Engineer: Which surface does this 74-residue minibinder cover on its target, a Mut7-C RNAse domain-containing protein from Thermoprotei?

The target sequence: MKFIADSMLGDVARWLRMLGYDTLYSRSIKDHEILRIAERDDRVILTRDISLVRRARKRGLRAILIDSTEIVDVLTKISLKTGIEVKFKEKETRCPYCNTLLVIITKAEALSFVPPSVGAKYDKFWKCPKCGKIYWQGNHWRTINEIIEKVNKNVISIKSTNLRRGVRDGGGHRSQ

The starting binder: MPPLSDEDFEFYLFLYRFALKARPDRDVAREAVEFFGAYGEEDLRRLLRYVRRNGSREAQRVVRRAYREYRRRQ

Predicted starting complex, target first:
């Protein structure tokens, strides 16, 4: 699953990249470029602009209207509409800045790039082969994991409600 | 070891936007002291300047608190 986000959705693009999804984003990208790239690359368009959604759908493209500012709600909606998994995949995570697939590096490789206290405390490191940035699962990972957990609870809850309504609504309706 | 870049600061501002909705300022500030203190005072001062230009009032408050707590430990 690949995405393209409009200029207002930089945080959403960073989240999707960390979750392992190829997501194009630029602060200066124009609507006509979004439509062209989405069609060329088979990308789902993410936008706050209902007019862009309508234009995309007229061209047979997938577009998702992002109408919440809360990242939990946004990621829940994207997961429900596209079926993407919302989890951290250590071998498939992408650089939040440049969208390049990160590589796991050894602790020995990381030690010359991080403070000694970080090298002593953590055992797993990622490097962006394009921009050279080093990442590890520091204290901020608690917040990342809490958001992922909330999104998955919402997705499960909403899917469970939809199944019960489907069974309850259909005389002769099969359950899923 | 390369110094932190503006892109590193923007990444931490991104994380702080979500942490501040979930946790008290004091906990987020303590984590910032622990993380940026490992890089040293100069990078923490650079973060403070970056946040004044680019961060919310909440992020500015938390990073100022982190800087004061870092200085007190010196």
């Amino acid at each position: 699953m690949k995405f393209i986000a409009d200029s207002m959705l930089g945080d959403v693009a960073r989240w999707l990249r960390m979750l392992g999804y190829d997501t194009l984003y630029s602060r200066s990208i124009k609507d006509h470029e979004i439509l062209r790239i989405a069609e060329r690359d088979d990308r789902v368009i993410l936008t706050r602009d209902i007019s862009l959604v309508r234009r995309a759908r007229k061209r047979g493209l997938r577009a998702i209207l992002i109408d919440s500012t809360e990242i939990v709600d946004v990621l829940t909606k994207i997961s429900l509409k596209t079926g993407i998994e919302v989890k951290f995949k250590e071998k498939e995570t992408r650089c939040p800045y440049c969208n390049t697939l990160l590589v796991i590096i050894t602790k020995a490789e990381a030690l010359s790039f991080v403070p000694p206290s970080v090298g002593a405390k953590y055992d797993k490191f990622w490097k962006c082969p394009k921009c050279g940035k080093i990442y590890w699962q520091g204290n901020h990972w608690r917040t990342i994991n809490e958001i992922i957990e909330k999104v998955n609870k919402n997705v499960i809850s909403i899917k469970s409600t939809n199944l019960r309504r489907g069974v309850r609504d259909g005389g002769g309706h099969r359950s899923q | 070891m390369p110094p932190l870049s503006d892109e590193d600061f923007e990444f931490y501002l991104f994380l702080y936007r979500f942490a501040l909705k979930a946790r008290p300022d004091r906990d987020v500030a303590r984590e910032a002291v622990e993380f940026f203190g490992a890089y040293g005072e100069e990078d923490l001062r650079r973060l403070l300047r970056y946040v004044r230009r680019n961060g919310s009032r909440e992020a500015q408050r938390v990073v100022r608190r982190a800087y004061r707590e870092y200085r007190r430990r010196q």

Analyst: Its first helix lies across the target's Asp11, Arg14, Trp15 and Met18, reaching Tyr135 and the helix bearing His140 and Thr143. Its second helix covers the target's Pro115, Trp136 and Asn139. All structures and effects on binding here are computed, not measured.

Engineer: Does the binder mutation L15Q raise, lower or preserve binding?

Analyst: It is predicted to preserve it. Leu15 rests against the target's His140 and Ile144. In a shifted pose, glutamine keeps His140 and trades Ile144 for Tyr135, so a polar side chain of similar length seems acceptable. The baseline stays.

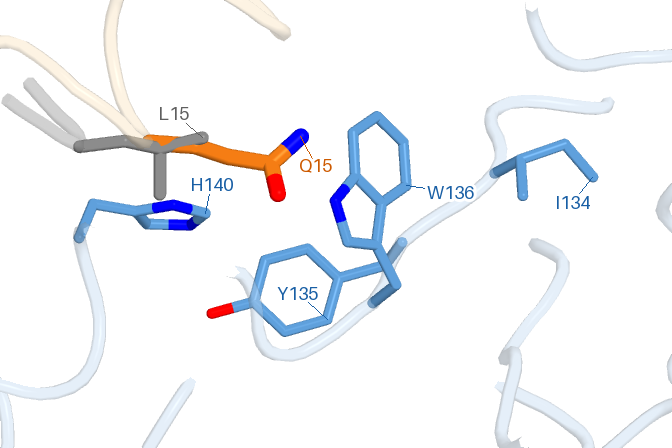
L15Q near the target's Tyr135 and His140, with the old binder laid onto the new pose, the old side chain gray, the new one orange and target residues blue. Dashes in these pictures mark polar contacts in a single prediction; the text goes by what most predictions agree on, which may be fewer bonds.

Engineer: Can S5W be regarded as beneficial?

Analyst: No, it is inconsequential in the model. Ser5, in the binder's opening loop, hydrogen-bonds to the target's Lys133. The pose shifts and tryptophan finds no lasting partner, suggesting that this bond is dispensable. The baseline keeps serine.

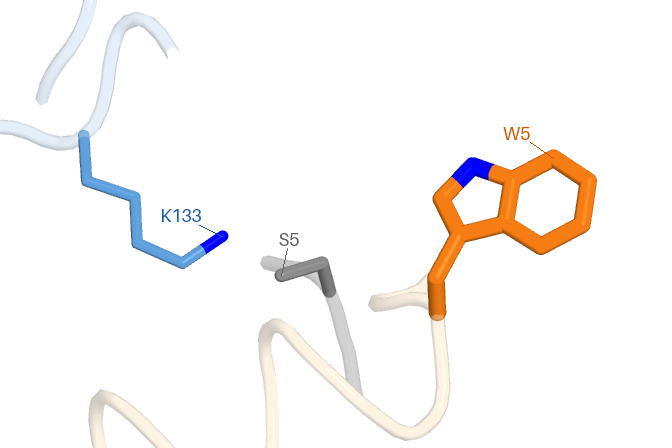
S5W beside the target's Lys133.

Engineer: Could you tell me whether R17A improves affinity?

Analyst: No, predicted affinity is steady. The binder's Arg17 forms a salt bridge with the target's Asp11 but also sits near its positive Arg14. Alanine removes attraction and repulsion together, which may cancel out, although the pose also moves. Arginine stays.

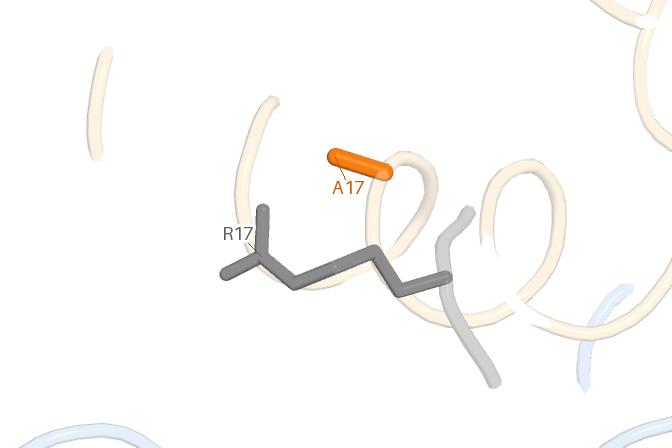
R17A, with the old binder laid onto the new pose and no target residue close enough to draw.

Engineer: Does the F35A mutant weaken or strengthen the association?

Analyst: It weakens the modelled association. Phe35, on the binder's second helix, leans against the target's Trp136, which alanine cannot reach. Losing that aromatic contact probably explains the drop, and the baseline is unchanged.

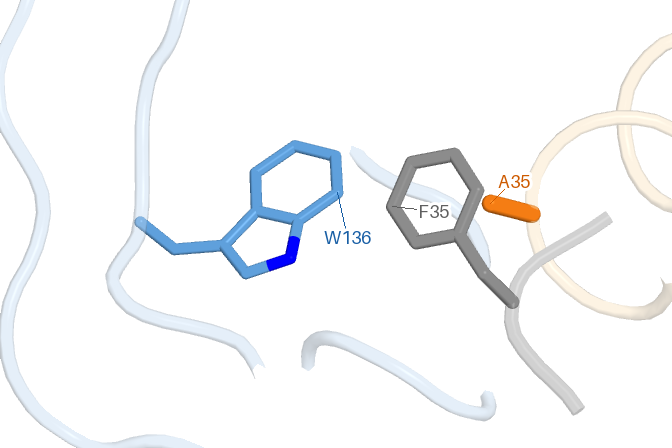
F35A beside the target's Trp136.

Engineer: What does A19V do to binding?

Analyst: It lowers predicted binding. Ala19, in the binder's first helix, sits against the target's Thr143. Valine is larger, yet only grazes it as the pose shifts. I infer that a branched side chain fits poorly where these helices meet. Alanine stays.

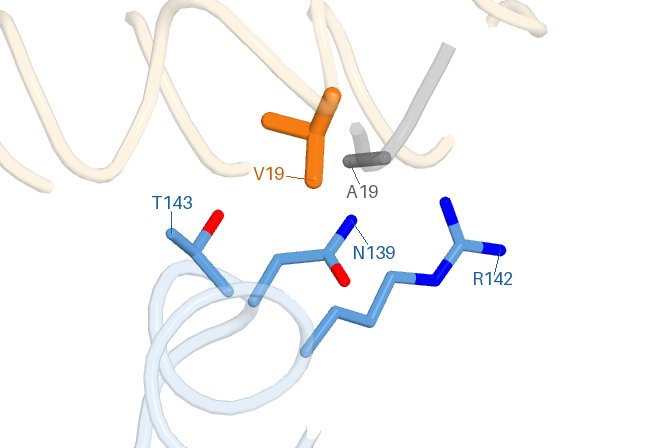
A19V near the target's Asn139, Arg142 and Thr143, with the old binder laid onto the new pose.

Engineer: Is A22F beneficial for engaging the target?

Analyst: Yes, it is predicted to be. Ala22, late in the binder's first helix, hardly reaches the target's Glu146. With the pose adjusted, phenylalanine lies across the target's Thr143, Ile147 and Lys150, plausibly covering nonpolar surface that alanine leaves open. This mutant becomes the baseline.

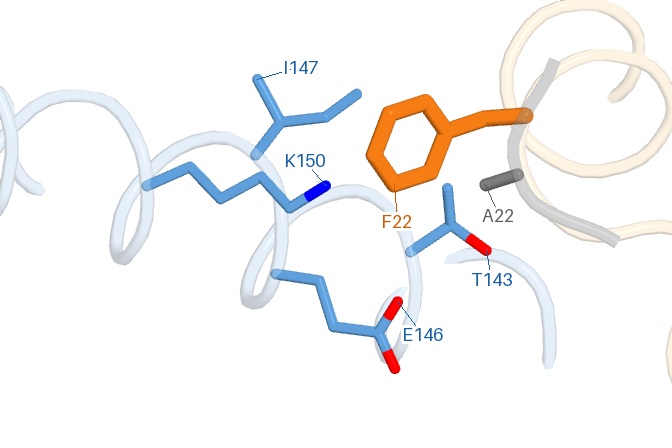
A22F with the target's Thr143, Glu146, Ile147 and Lys150.

Engineer: Do F11I and R23N together improve affinity?

Analyst: Yes, computed affinity improves greatly. The binder's Phe11 touches the target's Pro96, Lys133 and Tyr135; isoleucine keeps these and adds Arg14 and Tyr97. In the binder's loop, Asn23 gives up arginine's salt bridge to the target's Glu146. The binder's Tyr12 also gains a hydrogen bond to the target's Ile134 backbone. Isoleucine may nestle better than a flat ring, but neither mutation can be credited alone. Both join the baseline.

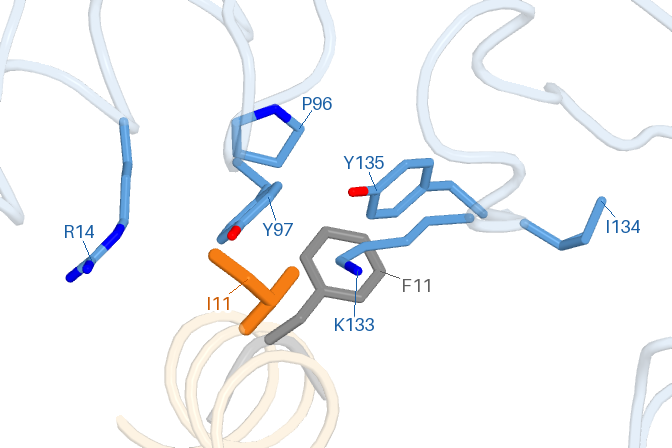
F11I with the target's Arg14, Pro96, Tyr97, Lys133 and Tyr135.

Engineer: Does F18Q weaken or strengthen the association?

Analyst: It strengthens it in the prediction. The binder's Phe18 touches the target's Asp11, Trp15 and Ile71. Glutamine still rests against Trp15 and hydrogen-bonds to both it and Asp11, so a polar group may suit a spot beside a carboxylate. Meanwhile, the binder's Lys21 swaps a salt bridge with the target's Glu70 for a hydrogen bond to the Thr69 backbone. The baseline now carries Gln18.

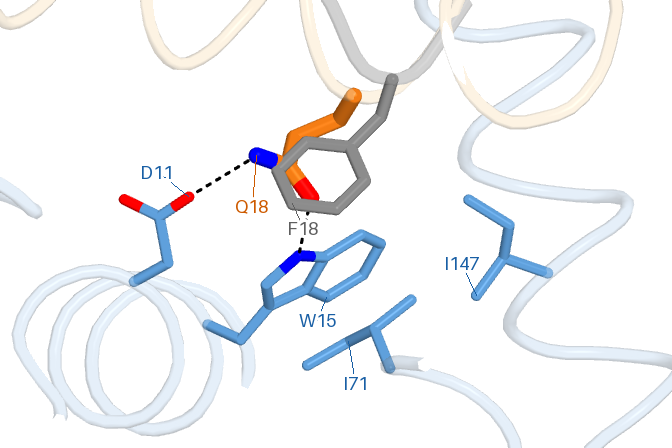
F18Q with the target's Asp11, Trp15, Ile71 and Ile147.

Engineer: Does F22I raise, lower or preserve binding?

Analyst: It lowers predicted binding sharply. Isoleucine keeps the target's Thr143 and Ile147 but loses Lys150, and the binder's Gln18 loses its hydrogen bonds. Hydrophobicity alone seems insufficient without the ring's reach. Phenylalanine stays.

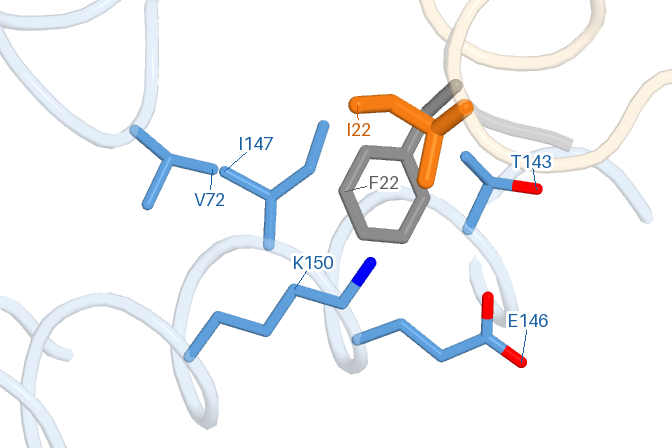
F22I with the target's Thr143, Ile147 and Lys150.

Engineer: Can I11Y with Q18E be considered beneficial?

Analyst: No, the pair is computed to be very detrimental. The binder's Tyr11 gains a hydrogen bond to the target's Ile134 backbone but loses Arg14, Tyr97 and Tyr135. Glu18 drops glutamine's bonds to the target's Asp11 and Trp15 and touches Ile147 instead. Ring bulk or repulsion from Asp11 could be responsible, and neither mutation is kept.

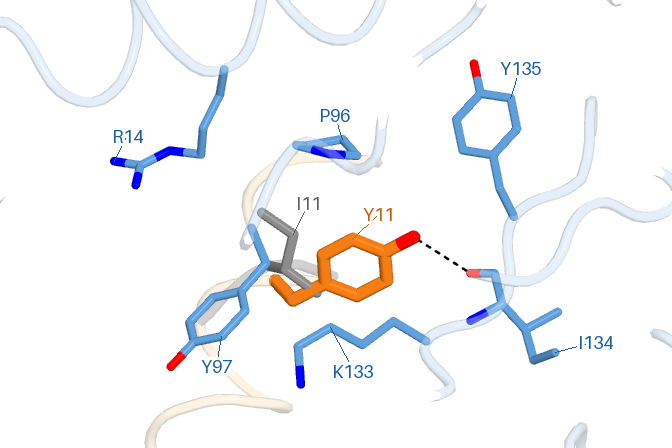
I11Y with the target's Arg14, Pro96, Tyr97, Ile134 and Tyr135.

Engineer: Would A38I improve affinity?

Analyst: No, expected affinity drops steeply. In the binder's second helix, alanine and isoleucine both touch the target's Pro115, so the bulk brings no new partner. The binder's Glu31 also loses its salt bridge to the target's Lys121, perhaps because the helix is nudged. The baseline holds.

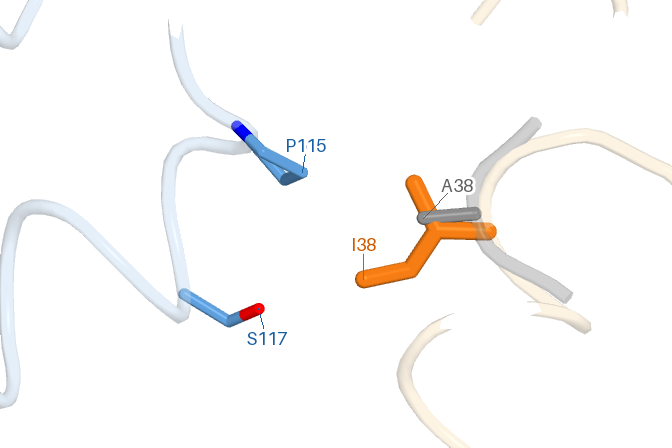
A38I beside the target's Pro115 and Ser117.

Engineer: Does combining F14E and D27G weaken or strengthen the association?

Analyst: It is predicted to weaken it severely. The binder's Phe14 lies among the target's Asp11, Arg14, Trp15 and Met18, while its Asp27 only brushes Asn139 and Arg142. The mutant has no reliably placed complex, so its contacts are unknown. Glutamate could disrupt a largely nonpolar contact and glycine could loosen the second helix, but I cannot separate them. Neither is retained.

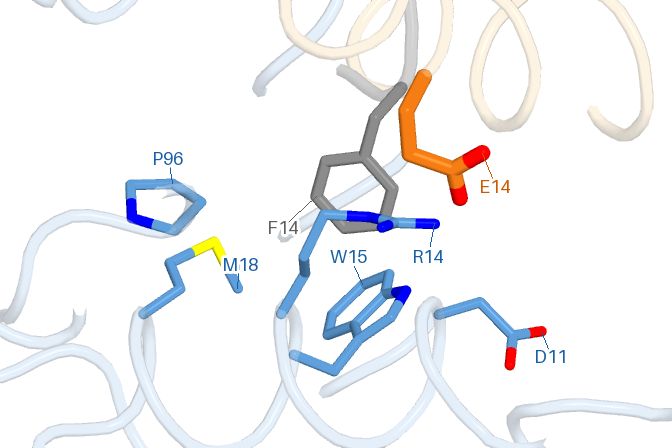
F14E with the target's Asp11, Arg14, Trp15 and Met18.

Engineer: What happens to binding with A19I plus K21Q?

Analyst: Modelled binding falls a long way. The binder's Ile19 adds the target's Ile144 to alanine's His140 and Thr143, while Gln21 loses lysine's bond to the target's Thr69 backbone. Crowding would agree with the valine result, though the lost bond may matter too. The baseline stands.

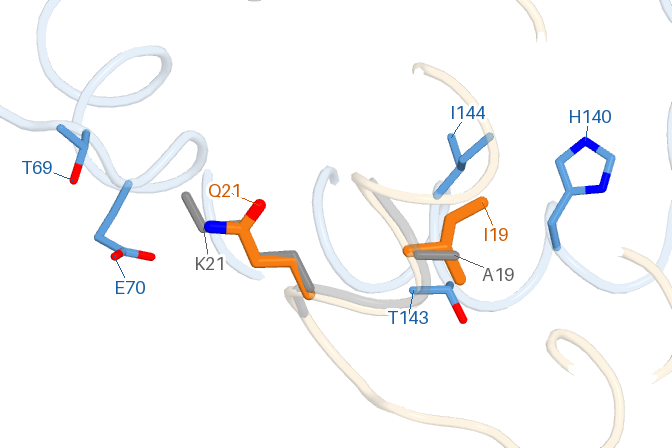
A19I and K21Q with the target's Thr69, His140, Thr143 and Ile144.

Engineer: Is A19E beneficial?

Analyst: No, it is strongly detrimental in the prediction. Glutamate hydrogen-bonds to the target's Thr143 but gives up His140, and the binder's Gln18, Lys21 and Phe22 all lose contacts. Every larger residue tried here fares worse, suggesting limited room. Alanine remains.

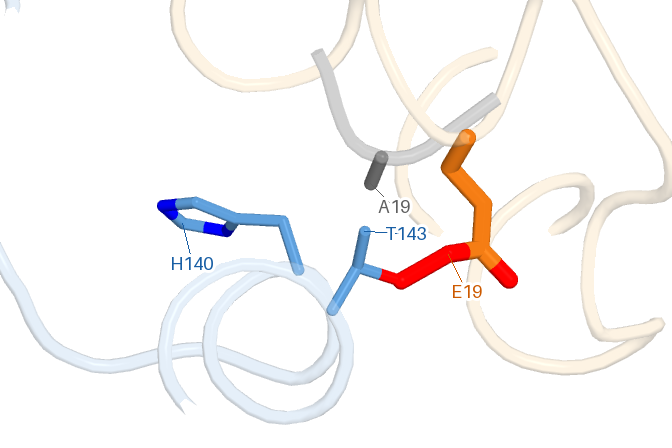
A19E beside the target's His140 and Thr143.

Engineer: Can you say whether E10D improves affinity?

Analyst: No, computed affinity is about level. The binder's Glu10 pairs with the target's Arg14, and the shorter aspartate pairs with its Arg27 instead. One salt bridge apparently substitutes for the other. The baseline keeps glutamate.

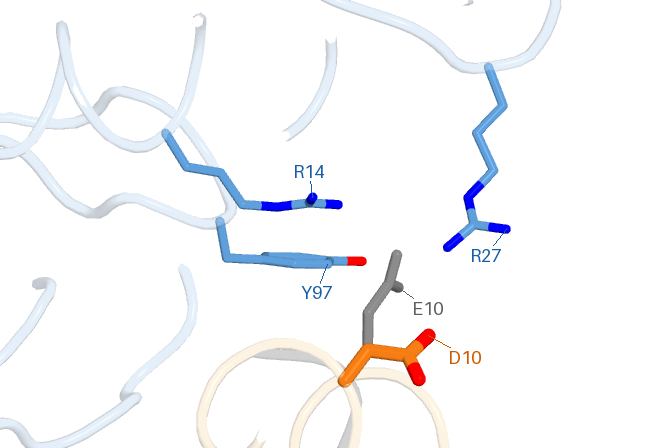
E10D with the target's Arg14, Arg27 and Tyr97.

Engineer: Does Q18T weaken or strengthen the association?

Analyst: It is predicted to do neither. Threonine stays against the target's Trp15 without glutamine's hydrogen bonds, while the binder's Glu10 gains a salt bridge to the target's Arg27. Those hydrogen bonds therefore look optional, and glutamine's advantage may come from replacing the bulky ring. Glutamine stays.

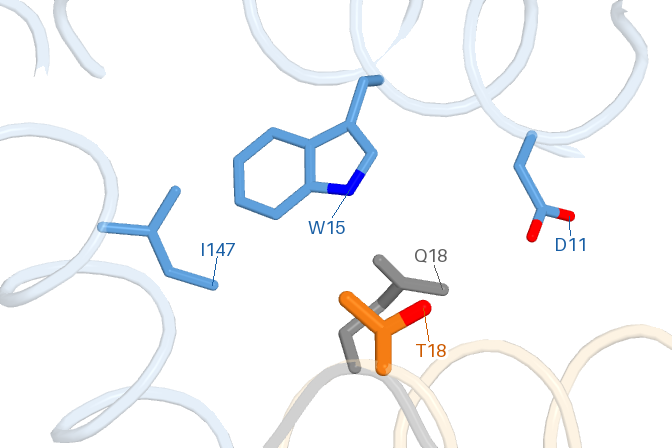
Q18T with the target's Asp11, Trp15 and Ile147.

Engineer: Does E31F raise, lower or preserve binding?

Analyst: It lowers modelled binding greatly. Glu31, on the binder's second helix, forms a salt bridge with the target's Lys121 and hydrogen-bonds to Tyr122 and the Asn139 backbone. Phenylalanine still touches Lys121 and Asn139 but cannot make those polar bonds, which likely explains the loss. Glutamate is retained.

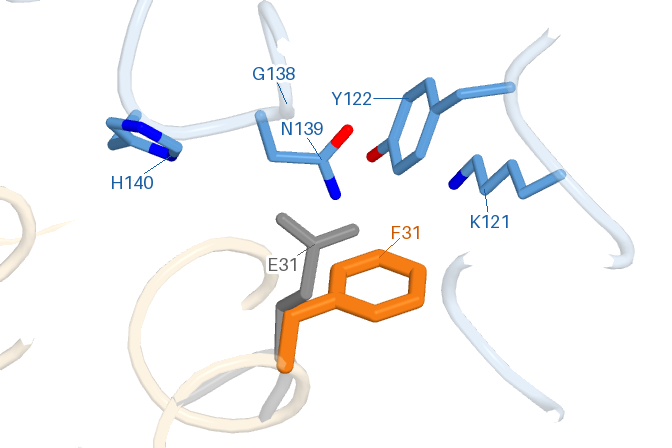
E31F with the target's Lys121, Tyr122 and Asn139.

Engineer: Which design comes out best overall?

Analyst: The one carrying F11I, F18Q, A22F and R23N. Its predicted binding is far better than the starting design's, and its interface is modelled with confidence.

Its sequence is: MPPLSDEDFEIYLFLYRQALKFNPDRDVAREAVEFFGAYGEEDLRRLLRYVRRNGSREAQRVVRRAYREYRRRQ

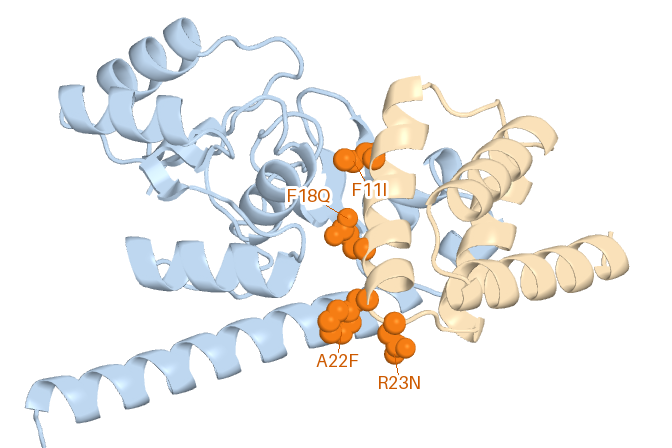
The whole final complex, with the target pale blue, the binder pale orange and side chains that differ from the start as orange spheres.

Engineer: So what does this target want from a binder?

Analyst: The predictions favor aromatic rings at binder position 22, across the target's Thr143, Ile147 and Lys150, and at 35, against its Trp136. They favor glutamate at 31, facing the target's Lys121 and Tyr122, and a neutral polar residue at 18, beside its Asp11 and Trp15. Ile11, near the target's Pro96 and Tyr135, and Phe14, against its Trp15 and Met18, also appear to carry the interface, though that evidence comes from paired mutations, as does the support for Asn23.

Binder positions 5, 10, 15 and 17 tolerate the changes tried. The predictions argue against enlarging Ala19 or Ala38, shortening the rings at 22 and 35, or putting a hydrophobic ring in place of Glu31. Less certainly, they disfavor acids at binder positions 14 and 18, close to the target's Asp11.